Target, TIGR02301 family protein from Hyphomicrobiales (possibly one domain of it): MLRMAEVLGSLHYLRNLCGETSSEWRDRMDAIIAAENPDETERLRLVSSFNHGYRAFSDNYLRCTPSALAAIDRYMKEGESLSNEIISRYGN
Starting binder, a nanobody: QVQLQESGGGLVQPGGSLRLSCAASGDTFNIFESGWYRQSPGKQRELVATITIDGYTNHVYSVKGRFTISRENAKNAWYLQMNSLKPEDTGVYYCHAETKSRVESWGQGTQVTVSS

Structure prediction before any mutation:
């Protein structure tokens, strides 16, 4: 779960850096938190992991470069894989 | 270096409202997360609310629905709108900023007193 939050945070930064202003990845994180219904301590840890992923790229990626686009592709695949794993566990 | 200056504290009756302001100056362009903490008498300083540079807000459960944090990026300022105030909200409120490299800055604190 913490890795999922971190991946979503990294995608949030990178997708907004590359011209797609959107809250989509934050909204996905909020939906996961609502579904898991964690206590306040664990909720804050999930939010902190999201922000860690967001911050990690904000120091190194100041412009939308080819390497930023490549990172987006890798994290999109990882985020989709992790989301599908969670859905198959709970969704049917 | 980032310097923070709070304003807007005061005495208010239960059920009343206050708006706190924090003005940031100095090396402000790297601020990633802005926030408010409070310290009630006899207790440790606790988180109240945060807002990230992209506008994501987080409020602790005890204030959710009553307090709203907001940020004005052009002014390097953020605010805490406090509605439906209760005596247990009494304390010293500190504004807080954290940079992308995790350097923290704190304000001097402003007193909020909610008294019947």
């Amino acid at each position: 779960m913490l890795r999922m939050a971190e991946v979503l945070g990294s995608l949030h930064y990178l997708r907004n850096l590359c011209g797609e202003t959107s809250s989509e990845w934050r909204d996905r994180m909020d939906a996961i938190i609502a579904a898991e219904n964690p206590d306040e301590t664990e909720r804050l840890r999930l939010v902190s992991s999201f922000n860690h992923g967001y911050r990690a790229f904000s120091d190194n990626y100041l412009r939308c470069t080819p390497s930023a686009l490549a990172a987006i592709d890798r994290y999109m695949k990882e985020g989709e894989s992790l989301s599908n794993e969670i859905i198959s566990r709970y969704g049917n | 270096q980032v310097q923070l200056q709070e304003s807007g504290g005061g005495l208010v009756q239960p059920g009343g409202s206050l708006r706190l302001s924090c003005a940031a100056s100095g090396d402000t362009f790297n601020i990633f997360e802005s926030g408010w903490y409070r310290q009630s008498p006899g207790k440790q300083r606790e988180l109240v609310a945060t807002i990230t540079i992209d506008g994501y807000t987080n409020h602790v459960y005890s204030v959710k629905g009553r307090f709203t944090i907001s940020r004005e990026n052009a002014k390097n300022a953020w605010y805490l709108q406090m509605n439906s105030l209760k005596p247990e909200d009494t304390g010293v409120y500190y504004c807080h900023a954290e940079t992308k490299s995790r350097v923290e800055s704190w304000g001097q604190g402003t007193q909020v007193t909610v008294s019947s």

Every structure and every binding outcome described here was computed, not measured. Residues are numbered straight along each chain as shown.

## Trial 1: F32->P + K100->L

When F32->P + K100->L is applied to the starting design, contact with the target should weaken. F32, in CDR1, packs against the target's N51, Y54 and R55. K100, in CDR3, only grazes R55, S58 and D59. The model can't place either replacement with confidence, so their new contacts are unknown. Proline is smaller than phenylalanine and has less surface to lay on the target, which may be part of the loss, but the two changes can't be separated. The starting design remains the best design so far.

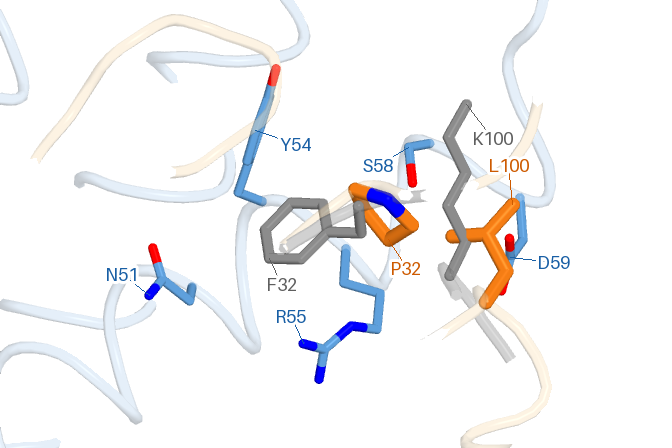
F32->P and K100->L laid onto the earlier design's pose, with the old side chains in gray, the new ones in orange and the target's N51, Y54, R55, S58 and D59 in blue. Each close-up shows one of several predicted models, with close polar atoms joined by dashes; a bond that most other predictions lack is treated as absent in the text.

## Trial 2: F32->Y + D54->G

Versus the best design so far, the F32->Y + D54->G variant is probably the weaker binder. F32 again starts out packed on the target's N51, Y54 and R55. D54, in CDR2, does several jobs: it hydrogen-bonds to the target's H12, forms a salt bridge with R26 and packs on Y54. Neither new residue gets a reliable position in the model. Glycine has no side chain, so it cannot supply the negative charge that faced R26, a likely cost. The best design so far is unchanged.

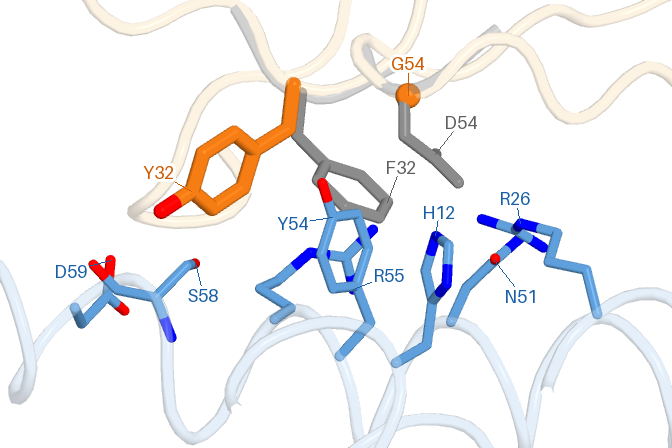
F32->Y and D54->G laid onto the earlier design's pose, near the target's H12, R26, N51, Y54, R55, S58 and D59.

## Trial 3: F32->E + E98->V

Binding with F32->E + E98->V worsens, according to the prediction. The CDR1 phenylalanine gives up its place against N51, Y54 and R55 of the target, while E98, in CDR3, gives up a salt bridge with R55. The variant's own contacts can't be read with any certainty. Valine is uncharged and can't form that salt bridge, which probably hurts, though the change at position 32 may matter just as much. The variant is set aside.

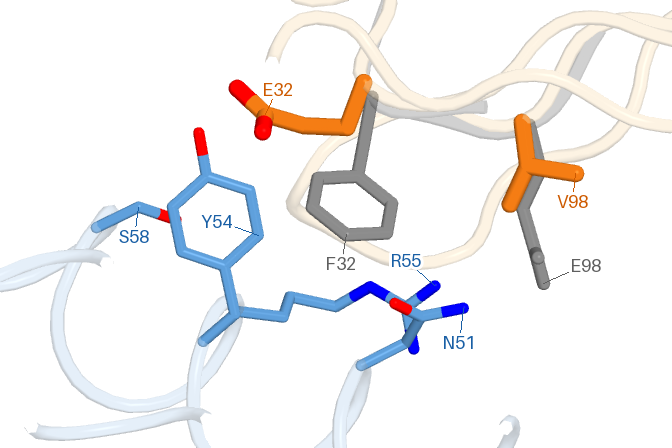
F32->E and E98->V laid onto the earlier design's pose, near the target's N51, Y54, R55 and S58.

## Trial 4: E33->D + Y56->K

When E33->D + Y56->K was modeled, the complex with the target was destabilized. E33, in CDR1, makes only marginal contact with the target's N51. Y56, in CDR2, is busier: it packs on R26 and D30 and hydrogen-bonds to D30. The replacements have no dependable placement. One plausible problem is that lysine brings a positive charge close to the target's R26, which is also positive. The best design so far keeps both original residues.

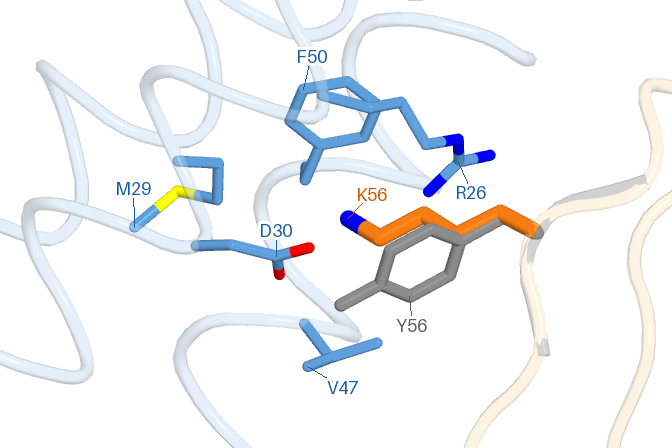
Y56->K laid onto the earlier design's pose, near the target's R26, M29, D30, V47 and F50.

## Trial 5: N58->F + K100->E

Relative to the best design so far, N58->F + K100->E is predicted to bind worse. N58, in CDR2, hydrogen-bonds to the target's R43, and K100 sits loosely by R55, S58 and D59. The model is unsure where the new side chains go. Phenylalanine is much bulkier than asparagine, and glutamate puts a negative charge near the target's D59. Either could contribute, and this trial doesn't say which does. Nothing is carried forward.

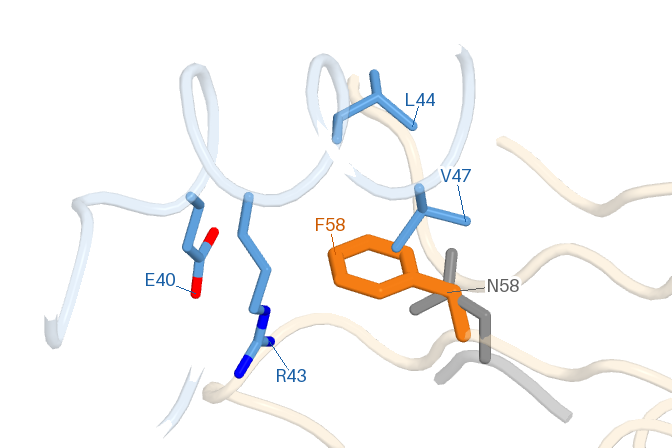
N58->F, near the target's E40, R43, L44 and V47.

## Trial 6: T52->L + D54->N

The T52->L + D54->N variant was built from the best design so far. Toward the target, it is predicted to be the weaker binder. Both residues belong to CDR2 and both reach the target's R26, T52 through a hydrogen bond and D54 through a salt bridge. D54 also hydrogen-bonds to H12 and packs on Y54. No trustworthy contacts emerge for the new pair. Asparagine is neutral, so the negative charge facing R26 is gone, which fits the loss, though leucine's share is unknown. The starting design still leads.

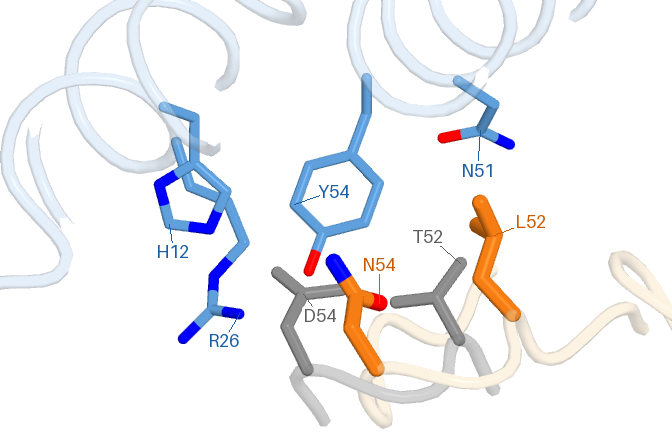
T52->L and D54->N, near the target's H12, R26, N51 and Y54.

## Trial 7: T52->L + K100->D

When T52->L + K100->D is applied, contact with the target should weaken. T52 offers its hydrogen bond to the target's R26, and K100 has its light contact with R55, S58 and D59. The modeled positions of leucine and aspartate are too uncertain to interpret. Aspartate would bring like charge toward D59, a possible reason for the loss, but leucine at position 52 may also play a part. The best design so far stays as it was.

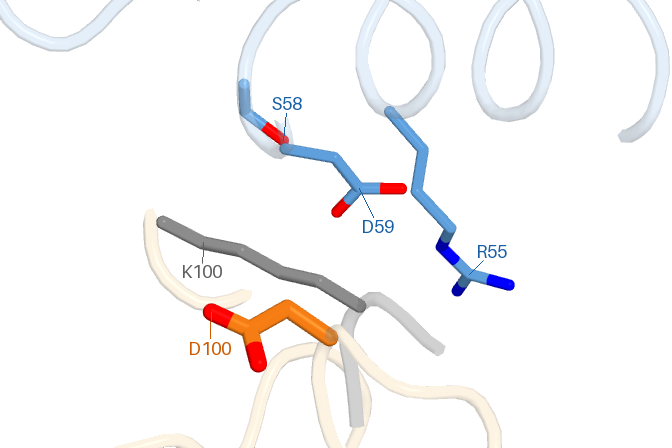
K100->D, near the target's R55, S58 and D59.

## Trial 8: D54->Q

Versus the best design so far, the D54->Q variant is probably the weaker binder. This change comes alone, so the predicted loss belongs to position 54. The aspartate holds the target's H12 by a hydrogen bond and R26 by a salt bridge, and packs on Y54. Glutamine's contacts can't be resolved. It is polar but neutral, so the salt bridge to R26 is no longer possible, and that is the likeliest reason. D54 is kept.

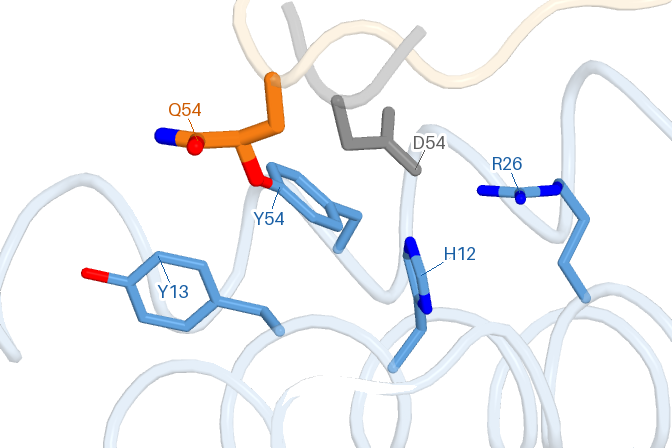
D54->Q, near the target's H12, Y13, R26 and Y54.

## Trial 9: D54->G + Y56->Q

Binding with D54->G + Y56->Q is predicted to worsen. Two nearby CDR2 residues change at once. D54 contacts the target's H12, R26 and Y54, and Y56 packs on R26 and D30 while hydrogen-bonding to D30. Where the altered loop would settle is unclear. Glycine removes a charge and glutamine removes an aromatic ring, and the trial can't weigh one against the other. The variant is not carried forward.

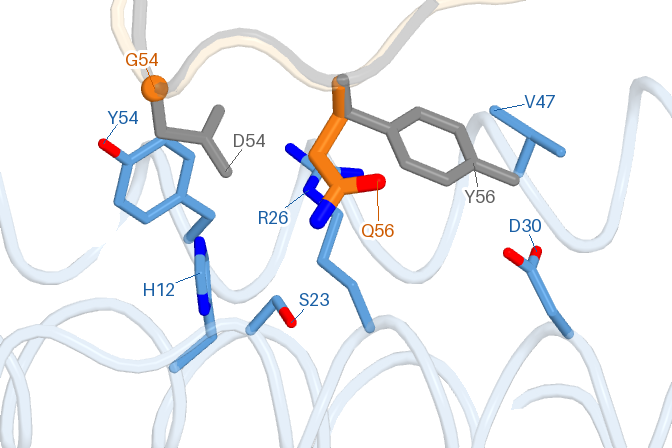
D54->G and Y56->Q laid onto the earlier design's pose, near the target's H12, S23, R26, D30, V47 and Y54.

## Trial 10: Y56->L

When Y56->L was modeled, the complex with the target was destabilized. With only one change, the predicted loss can be assigned to position 56. Tyrosine both packs on the target's R26 and D30 and hydrogen-bonds to D30. Leucine's pose is not reliable, but its side chain is purely greasy and can't make a hydrogen bond to D30, which probably accounts for some of the loss. Y56 remains in the best design so far.

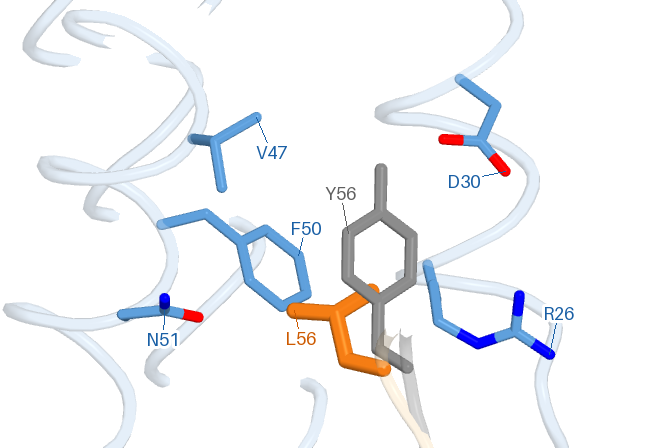
Y56->L, near the target's R26, D30, V47, F50 and N51.

## Trial 11: K100->H

Relative to the best design so far, K100->H is predicted to bind about the same. Here the model does offer contacts. Lysine has only a loose hold near the target's R55, S58 and D59, whereas histidine hydrogen-bonds to S58 and packs on it. Elsewhere, the binder's D54 no longer packs on the target's Y54. The gain and the loss may roughly cancel, though that is a guess. Without a predicted advantage, the change is not adopted, and K100 stays.

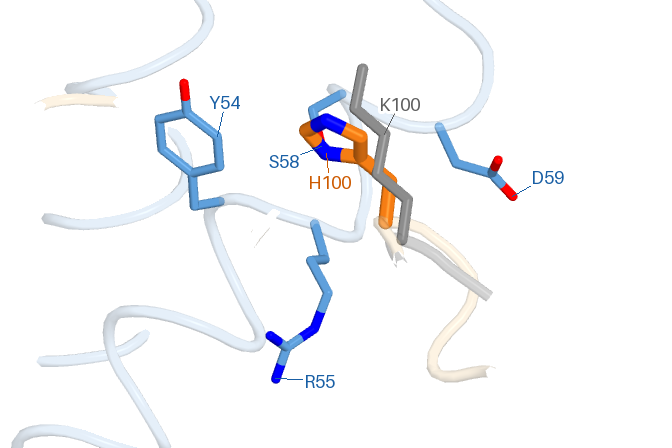
K100->H, near the target's Y54, R55, S58 and D59.

## Trial 12: Y56->I + R102->N

The Y56->I + R102->N variant was built from the best design so far. Toward the target, it is expected to be the weaker binder. Y56 has its packing on R26 and D30 and its hydrogen bond to D30. R102, in CDR3, packs on the target's R55 despite the two like charges. The new residues can't be located confidently. Isoleucine, like leucine, can't make the side-chain hydrogen bond to D30, a probable cost. What R102->N does by itself is unknown. Both original residues are retained.

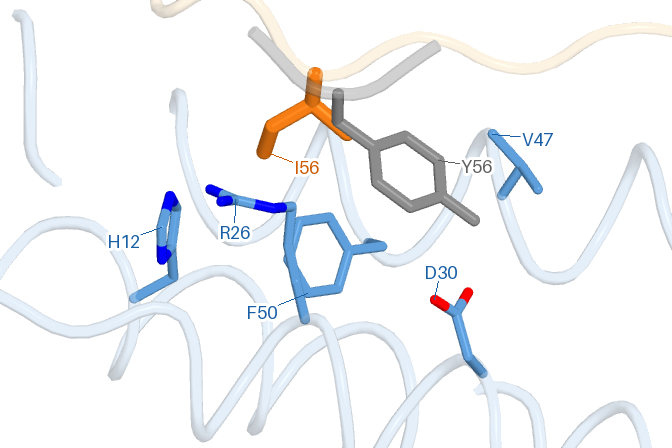
Y56->I, near the target's H12, R26, D30, V47 and F50.

## Trial 13: N58->S

When N58->S is applied, contact with the target should weaken. N58 hydrogen-bonds to the target's R43 from CDR2. Serine is also polar, but it is smaller, and the model finds no dependable position for it. The shorter side chain may simply offer less to this part of the target. As a single change, it points to position 58 itself. The best design so far keeps its asparagine.

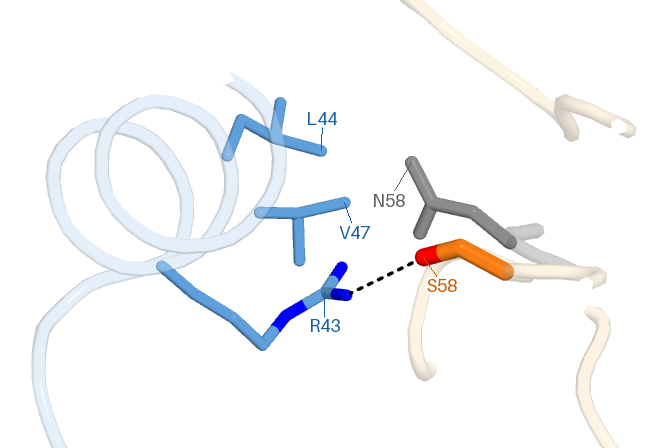
N58->S, near the target's R43, L44 and V47.

## Trial 14: N58->V

Versus the best design so far, the N58->V variant is probably a much stronger binder. The asparagine's hydrogen bond to the target's R43 disappears, and valine packs on V47 instead. The binder's Y56 now packs on V47 as well. A greasy side chain meeting a greasy target residue is a sensible match, and it probably outweighs the lost hydrogen bond. This change is carried forward, so the best design so far now has V58.

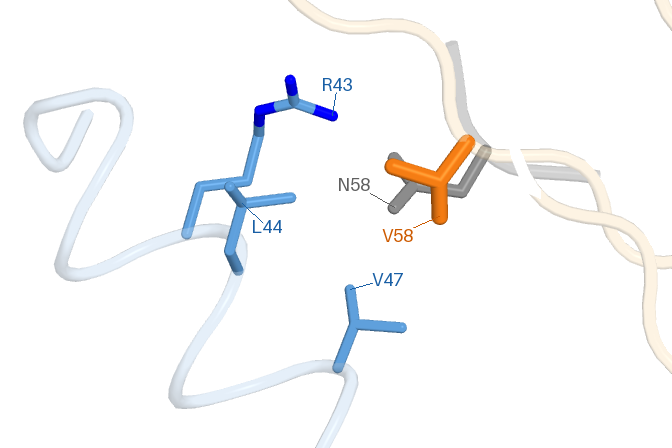
N58->V, near the target's R43, L44 and V47.

## Trial 15: F32->Y + D54->F

Binding with F32->Y + D54->F worsens sharply in the prediction. F32 packs on the target's N51, Y54 and R55. D54 holds H12 by a hydrogen bond and R26 by a salt bridge, and packs on Y54. The variant's contacts are too uncertain to describe. Phenylalanine carries no charge to pair with R26, which is a likely part of this large loss, although the pair was tested together. The best design so far remains the one with V58.

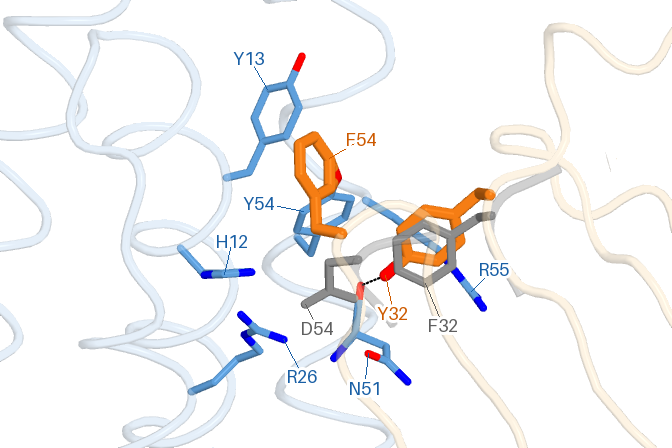
F32->Y and D54->F, near the target's H12, Y13, R26, N51, Y54 and R55.

## Trial 16: F32->L + T52->W

When F32->L + T52->W was modeled, the complex with the target was stabilized. Leucine still packs on R55 but drops N51 and Y54, and tryptophan takes up both of those, giving up threonine's hydrogen bond to R26. In CDR3, the backbones of T99 and K100 each gain a hydrogen bond to R55, while D54 stops packing on Y54. Tryptophan's large aromatic surface probably helps, but the two changes share the credit. Both join V58 in the best design so far.

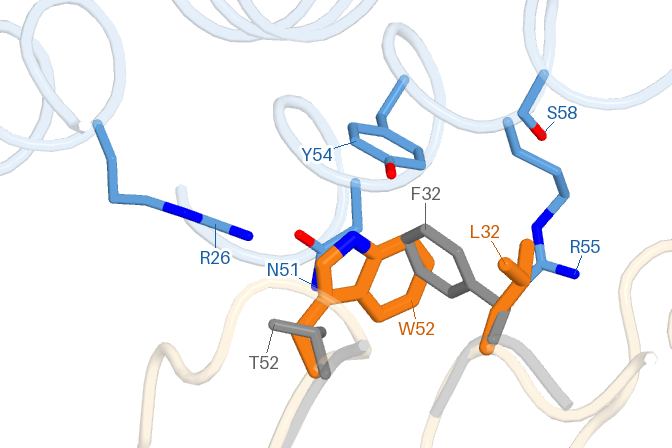
F32->L and T52->W, near the target's R26, N51, Y54, R55 and S58.

## Trial 17: Y56->H + T99->V

Relative to the best design so far, Y56->H + T99->V is predicted to bind better. Histidine keeps tyrosine's packing on the target's R26 and V47 and its hydrogen bond to D30, losing only the packing on D30. V99 has no steady contact with the target, and the backbone hydrogen bonds from positions 99 and 100 to R55 are gone. D54 now packs on H12. These contacts don't clearly explain the predicted gain, and the two changes can't be told apart. Both are carried forward.

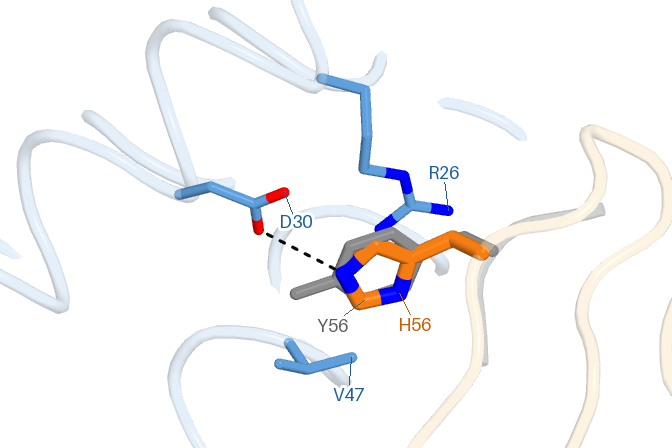
Y56->H, near the target's R26, D30 and V47.

## Trial 18: D54->E + S101->F

The D54->E + S101->F variant was built from the best design so far. Toward the target, it is predicted to be by far the weaker binder. D54 hydrogen-bonds to and packs on H12 and keeps its salt bridge with R26. S101, in CDR3, makes a hydrogen bond to the target's D59 through its backbone. Neither replacement has a credible placement. Glutamate keeps the negative charge but is longer, and phenylalanine is far bulkier than serine, so size may be the trouble at either position. Both changes are dropped.

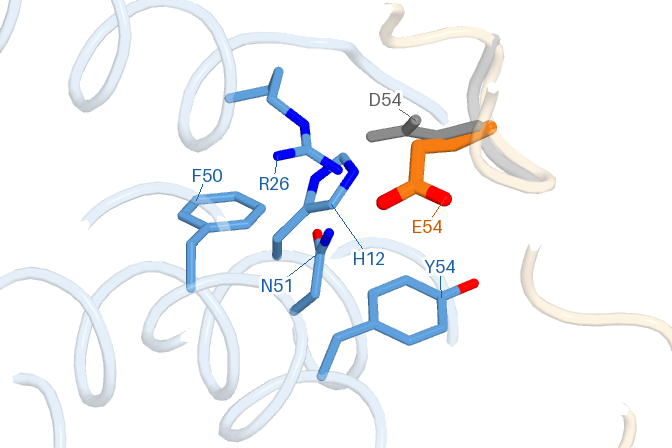
D54->E laid onto the earlier design's pose, near the target's H12, R26, F50, N51 and Y54.

## Trial 19: S101->D

When S101->D is applied, contact with the target should weaken. Serine's backbone hydrogen bond to the target's D59 is no longer seen, and the new aspartate sits close to that same D59. Two negative charges side by side repel, which is the probable reason for the loss. The change stands alone, so the predicted penalty belongs to position 101. S101 is retained.

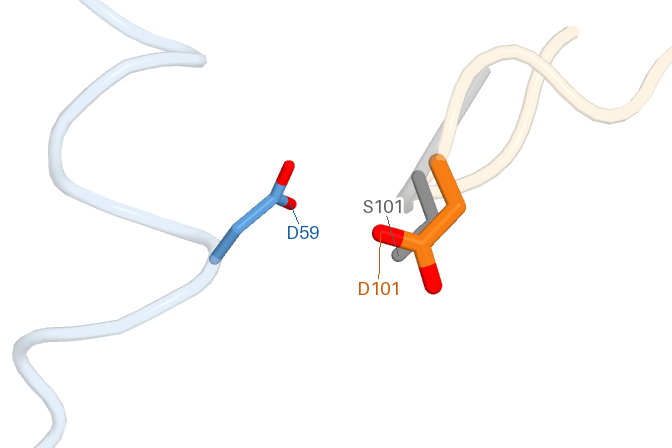
S101->D, near the target's D59.

## The best design overall

The overall best is the design from trial 17, which carries F32->L, T52->W, Y56->H, N58->V and T99->V. It is predicted to bind far better than the starting nanobody.

Final binder: QVQLQESGGGLVQPGGSLRLSCAASGDTFNILESGWYRQSPGKQRELVATIWIDGHTVHVYSVKGRFTISRENAKNAWYLQMNSLKPEDTGVYYCHAEVKSRVESWGQGTQVTVSS

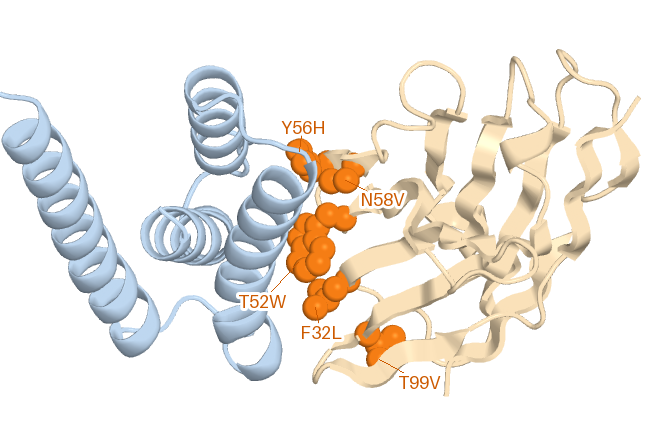
The whole final complex, with the target in pale blue, the binder in pale orange and the side chains that differ from the start as orange spheres.

## What this target wants from a binder

The predictions favor a binder whose CDR2 does most of the work, with CDR1 and CDR3 closing around the target's R55.

Position 58 gives the clearest lesson. It faces the target's V47, and the predictions favor a compact greasy side chain there: valine alone brings a large predicted gain, while serine alone brings a loss. Phenylalanine also fails, but only alongside K100->E, so bulk is not proven to be the problem.

Position 54 calls for aspartate, which pairs with the target's R26 and hydrogen-bonds to H12. Glutamine is predicted to fail on its own. Glycine, asparagine, phenylalanine and glutamate all do so in company, so the case against each of them is softer.

Position 56 favors a ring that can also hydrogen-bond to D30. Tyrosine and histidine both do this in the models, and leucine alone is predicted to be worse. Isoleucine, lysine and glutamine fit the same picture, but each was tested with a partner.

Position 52 appears to suit tryptophan, which covers N51 and Y54, with leucine at position 32 resting on R55. That pair is supported only as a pair. Leucine at 52 loses in both of its trials, and proline, tyrosine and glutamate at 32 lose in theirs, always with another change present.

In CDR3, E98 forms a salt bridge with R55 and is best left alone, though its one replacement was tested with a second change. Near D59, added negative charge is best avoided: aspartate at 101 is predicted to be worse by itself, and acidic residues at 100 lose in paired trials. Histidine at 100 looked neutral in the starting design and was not tried in the final one. Valine at 99 comes with a predicted gain, but its own share is unknown.